The target was a DUF6799 domain-containing protein from Verrucomicrobiaceae. Its binding site spanned several strands and loops, where aromatic and aliphatic side chains lay among charged ones, most of them acidic.

The target sequence: MKTPISKTGQLLIAILAASMSLAVAKDGVAMKDGKVVTVKDGNKTELTDEATLKDGTKVMKDGRVVSPDGTKWSLKNGEMIDWDGKFSVHFVMDGVVRKDGKIWLIKAGEKSEVSGETTLTDGTKVQADGNVVSKENKKWEMDDGDAILSDGRPVVEGSIVGWGEKPLLTDDCSGTLLKSDKSFPNGNKVQPDGTILFSDGNKGKIKDLDVIQEGGTYLPAIK

The starting design, a helical minibinder of 65 residues: MLDFTDEELREARRIYSRGNYEELKEYIKRLRRERGLDDEDDEEADEEEAFFAWRELSKEARRRR

All structures and outcomes here were computed predictions, and none was measured at the bench. Each mutant was made from, and compared with, the best design so far, called the template.

## Mutant 1: E22S and K59E

Binder Glu22, in helix 2, rested against target Asn186, while Lys59, in helix 3, formed a salt bridge with target Asp143. Together the mutations were predicted to destabilize the complex greatly, leaving no reliable binding mode. A carboxylate facing Asp143 could have turned attraction into repulsion, though neither mutation was tried alone.

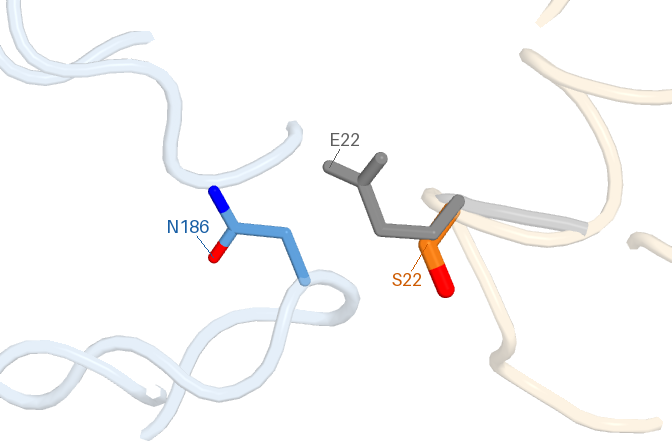
E22S beside target Asn186, overlaid on the template's pose, with the old side chain gray, the new one orange and target residues blue. These views use one predicted model apiece and draw its polar contacts as dashes; the text goes by what most predictions agree on, which may be fewer bonds.

## Mutant 2: A45W and E48F

In helix 3, Ala45 had no consistent partner, whereas Glu48 hydrogen-bonded to target Ser134 and lay against Glu136 and Lys138. The prediction was a severely destabilized complex. With no dependable pose, either bulky ring might have been responsible.

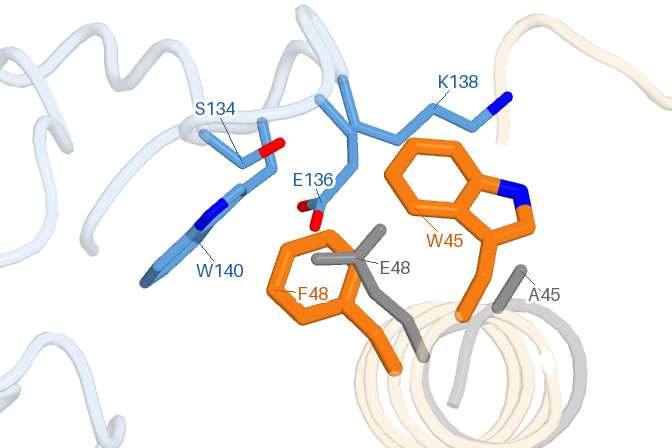
E48F and A45W with target Ser134, Glu136, Lys138 and Trp140.

## Mutant 3: E44R and F51M

Also in helix 3, Glu44 paired with target Lys135, close to the like-charged Glu136, and Phe51 sat on target Pro154, Val156 and Gln213. These mutations were predicted to destabilize the complex sharply, and its arrangement became uncertain. Losing the salt bridge, trading a flat ring for a flexible chain, or both could have explained it.

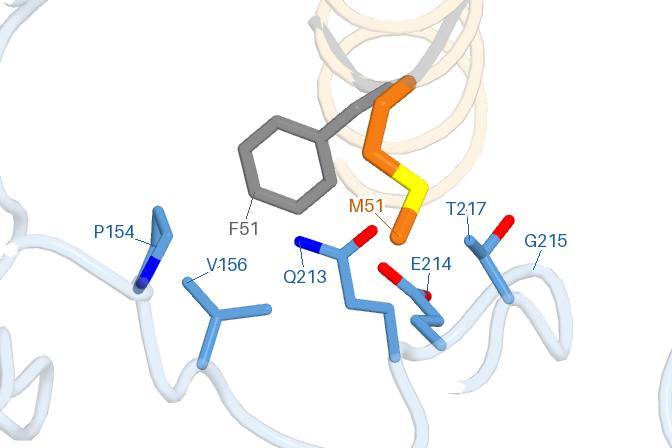
F51M overlaid on the template's pose, near target Pro154, Val156 and Gln213.

## Mutant 4: A45W

This time Ala45, which made no lasting contact, was mutated alone. Tryptophan was predicted to destabilize the complex heavily, with no trustworthy pose. Probably the position had too little room for an indole, which could also have accounted for mutant 2.

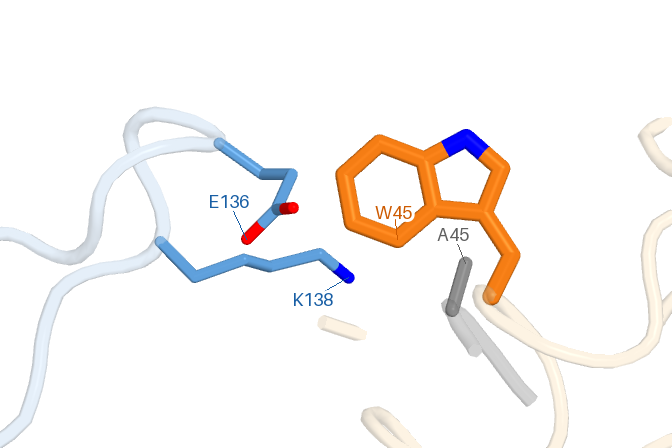
A45W beside target Glu136 and Lys138.

## Mutant 5: G19Y and F51W

Gly19, in the loop before helix 2, only grazed target Pro185; Phe51 covered the patch around Pro154 and Val156. A large destabilization was predicted. No clear pose emerged to show whether either ring fitted poorly.

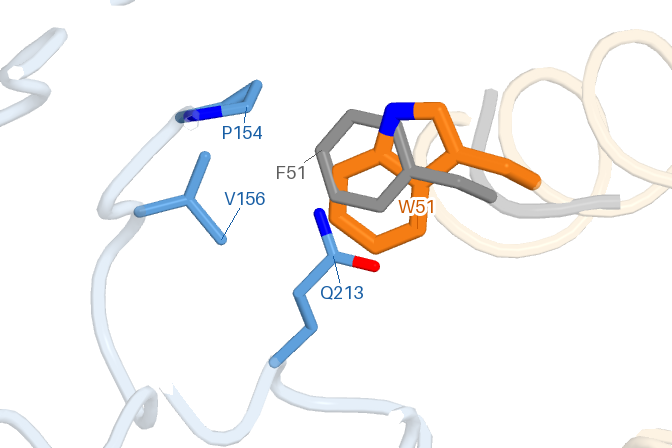
F51W with target Pro154, Val156 and Gln213.

## Mutant 6: G19Y and E48F

Here the mutations replaced Gly19, at the edge of target Pro185, and Glu48, the partner of target Ser134, Glu136 and Lys138. They were predicted to stabilize the complex, and this mutant became the template.

Tyr19 hydrogen-bonded to the backbone of target Ser183 and leaned on Phe184 and Pro185. Phe48 lay against target Lys138 and Trp140. Binder Arg55 reached target Val156 but lost its hydrogen bond to the Glu141 backbone. Both rings plausibly buried nonpolar surface, and removing Glu48 may have eased repulsion with Glu136.

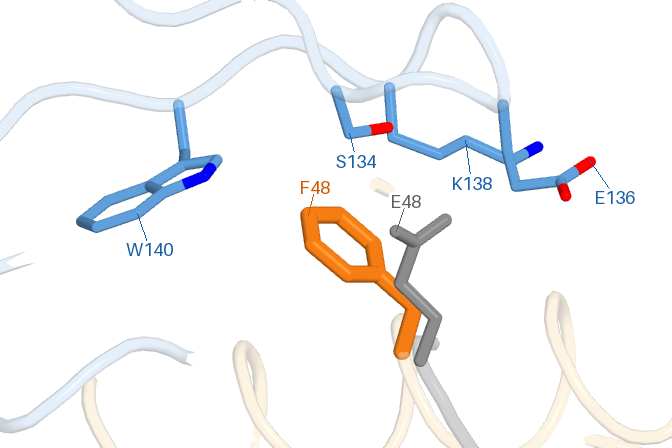
E48F among target Ser134, Glu136, Lys138 and Trp140.

## Mutant 7: A45W

In the new template, Ala45 just brushed target Lys138. Its replacement was again predicted to destabilize the complex drastically. No convincing pose remained, suggesting that the added aromatics had opened no space here.

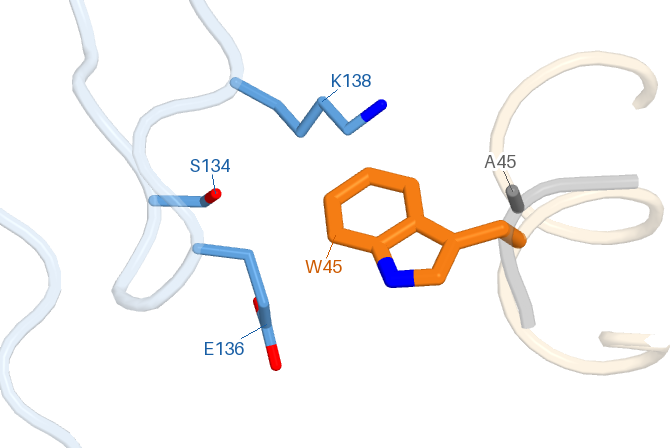
A45W near target Ser134, Glu136 and Lys138.

## Mutant 8: Y21A and F51W

Tyr21, in helix 2, made a backbone-to-backbone hydrogen bond with target Pro185 and nestled against Pro185, Asn186 and Gly215. Phe51 still occupied the Pro154 patch. The complex was predicted to be far less stable, with its geometry unresolved. Alanine could keep a backbone bond but would lose the ring's packing, a possible cause that could not be separated from F51W.

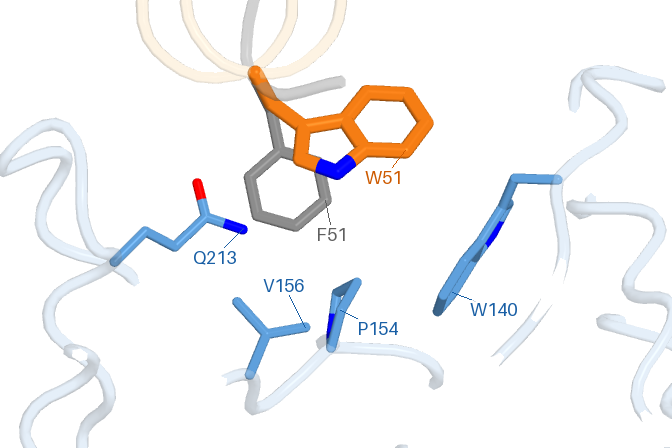
F51W overlaid on the template's pose, with target Trp140, Pro154, Val156 and Gln213.

## Mutant 9: Y19G and R64Q

Tyr19 engaged target Ser183, Phe184 and Pro185, while Arg64, at the end of helix 3, had no regular contact. This pair was predicted to destabilize the complex. Gly19 merely skimmed Pro185 and Gln64 found no partner, so losing the tyrosine was the likelier cause.

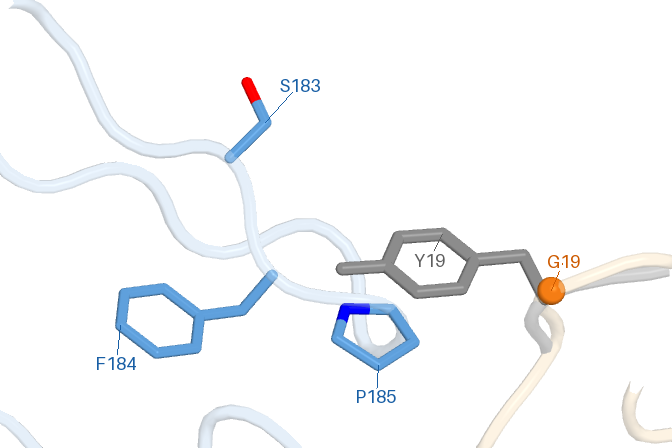
Y19G beside target Ser183, Phe184 and Pro185.

## Mutant 10: E49S and W54N

Along helix 3, Glu49 formed a salt bridge with target Lys138, and Trp54 pressed against target Pro185 and Glu214. Predicted stability fell steeply, and the binder had no well-defined placement. The small polar replacements presumably gave up both charge pairing and broad packing, in unknown shares.

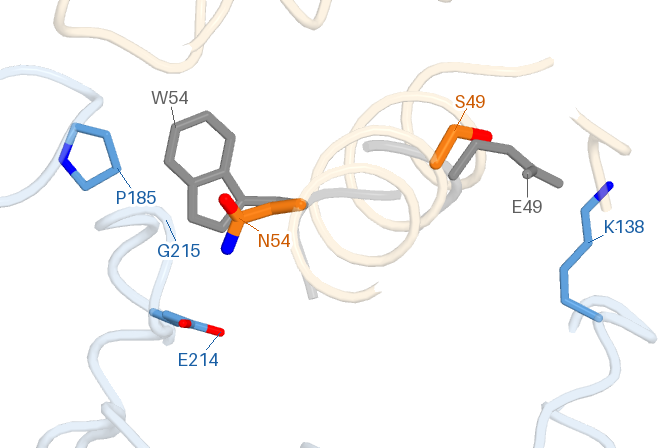
W54N and E49S overlaid on the template's pose, with target Lys138, Pro185 and Glu214.

## Mutant 11: Y21I and F51L

Tyr21 lay along the target's Pro185 loop, and Phe51 met target Pro154, Val156 and Gln213. Making both aliphatic was predicted to destabilize the complex profoundly. No credible pose survived, hinting that hydrophobicity alone was insufficient at one or both positions.

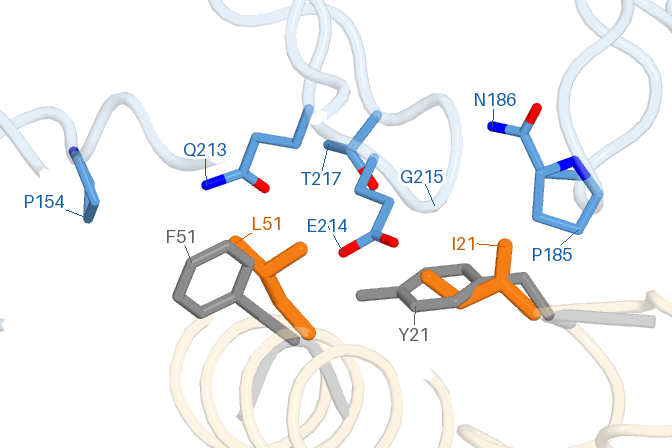
Y21I and F51L overlaid on the template's pose, near target Pro154, Pro185, Asn186 and Gln213.

## Mutant 12: F48M

Phe48 rested on target Lys138 and Trp140. Methionine was predicted to destabilize the complex greatly, leaving the binding mode in doubt. It offered neither a rigid aromatic face nor the original glutamate's hydrogen bond to Ser134, which may have been why.

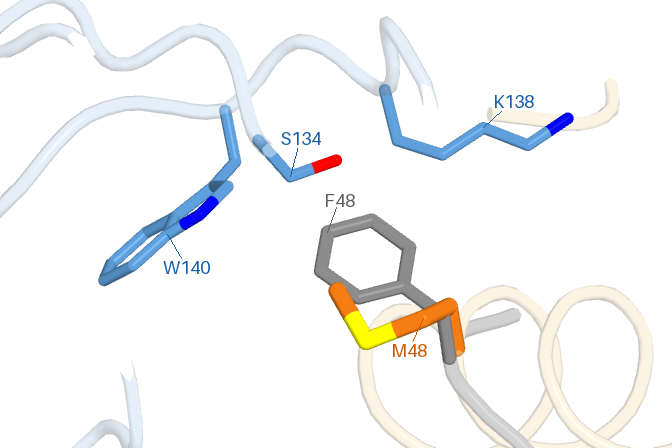
F48M overlaid on the template's pose, with target Ser134, Lys138 and Trp140.

## Mutant 13: F52L

Phe52, in helix 3, lay against target Trp140. Leucine was predicted to stabilize the complex, and was carried into the template.

Leu52 kept that contact. Binder Phe48 gained target Glu136 and Pro154, and binder Met1 made a backbone hydrogen bond with target Lys139, while Tyr19 let go of Ser183 and Phe184. The smaller side chain perhaps let the helix settle differently, though its own contacts did not explain the gain.

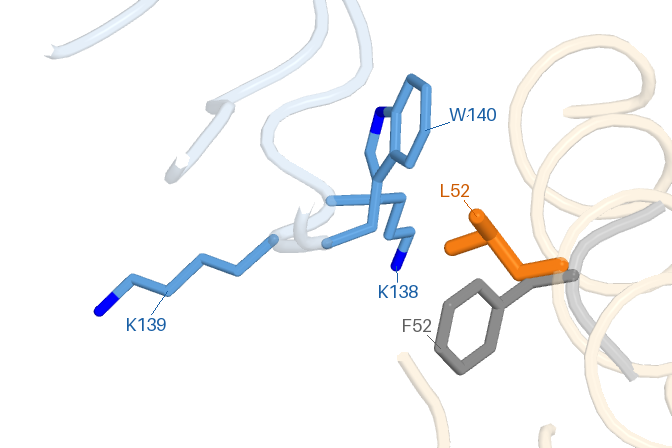
F52L beside target Lys138, Lys139 and Trp140.

## Mutant 14: N20S and A45W

Loop residue Asn20 lightly touched target Pro185, as Ala45 did target Glu136 and Lys138. A major destabilization was predicted, without a reliable pose. The history of A45W made it the suspect, leaving the effect of N20S unknown.

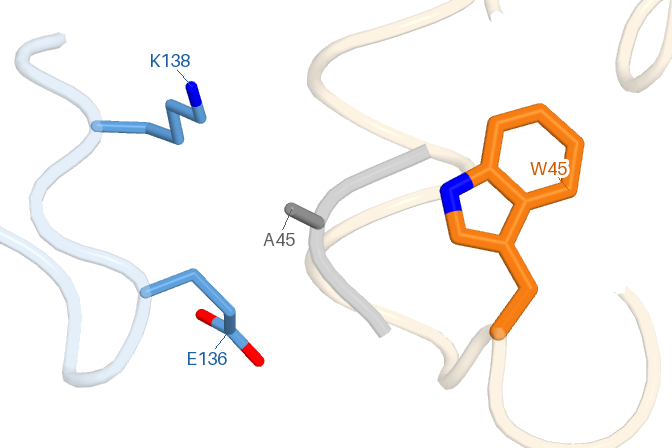
A45W overlaid on the template's pose, near target Glu136 and Lys138.

## Mutant 15: A45W

Ala45, at the fringe of target Glu136 and Lys138, was now changed alone. This too was predicted to destabilize the complex severely, and no firm pose was found. Crowding remained the likely reason: a residue with few contacts need not have room to grow.

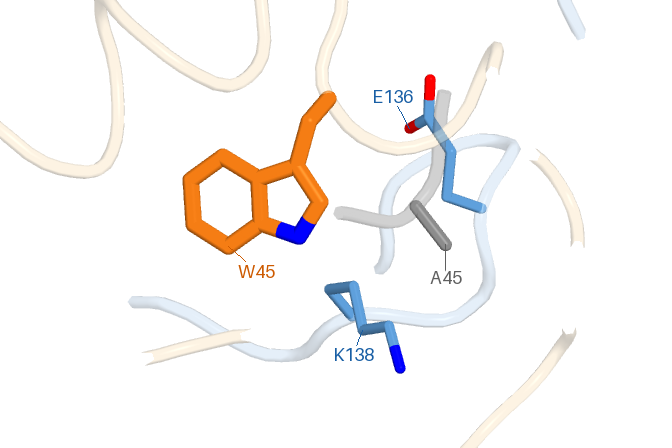
A45W with target Glu136 and Lys138, overlaid on the template's pose.

## Mutant 16: E22P and F51W

Glu22 touched target Asn186, and Phe51 sat on target Pro154, Val156 and Gln213. The combination was predicted to stabilize the complex, and became the template.

Pro22 stayed against Asn186, while Trp51 kept the phenylalanine's partners and added target Trp140. Tyr19 regained Ser183 and Phe184; Met1 lost its hydrogen bond, and Phe48 left Ser134 and Glu136. Proline may have stiffened the start of helix 2, and the indole may have filled the patch better. Because F51W had fared badly in mutants 5 and 8, any benefit probably depended on context, perhaps on room left by Leu52.

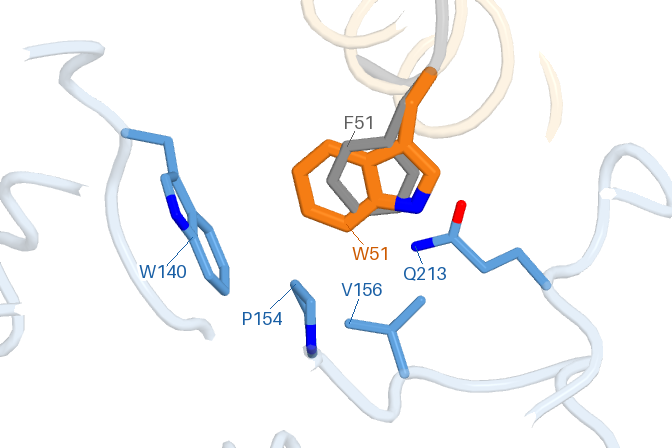
F51W with target Trp140, Pro154, Val156 and Gln213, the earlier binder overlaid on the new pose.

## What the target wanted

The best design was mutant 16, carrying G19Y, E22P, E48F, F51W and F52L. It was predicted, with a confident interface, to form a far more stable complex than the starting design.

The final sequence: MLDFTDEELREARRIYSRYNYPELKEYIKRLRRERGLDDEDDEEADEFEAWLAWRELSKEARRRR

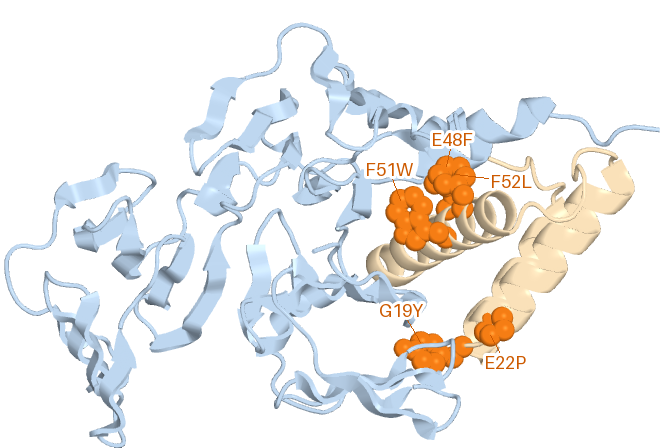
The final complex, with the target pale blue, the binder pale orange and side chains differing from the start as orange spheres.

The predictions favored aromatics at binder positions 48 and 51, around target Lys138, Trp140, Pro154 and Val156, with the smaller leucine at 52. Tyr19, Tyr21 and Trp54 covered the region around target Pro185, and proline suited position 22 alongside Trp51. Binder Arg55, Lys59 and Arg62 complemented the target's acidic Asp143, Asp146, Glu157 and Glu214, although none was tested alone.

The clearest things to avoid were tryptophan at 45 and methionine at 48. On the weaker evidence of paired mutations, the predictions also disfavored removing the rings at 19, 21, 51 or 54, and reversing the charge at 44 or 59.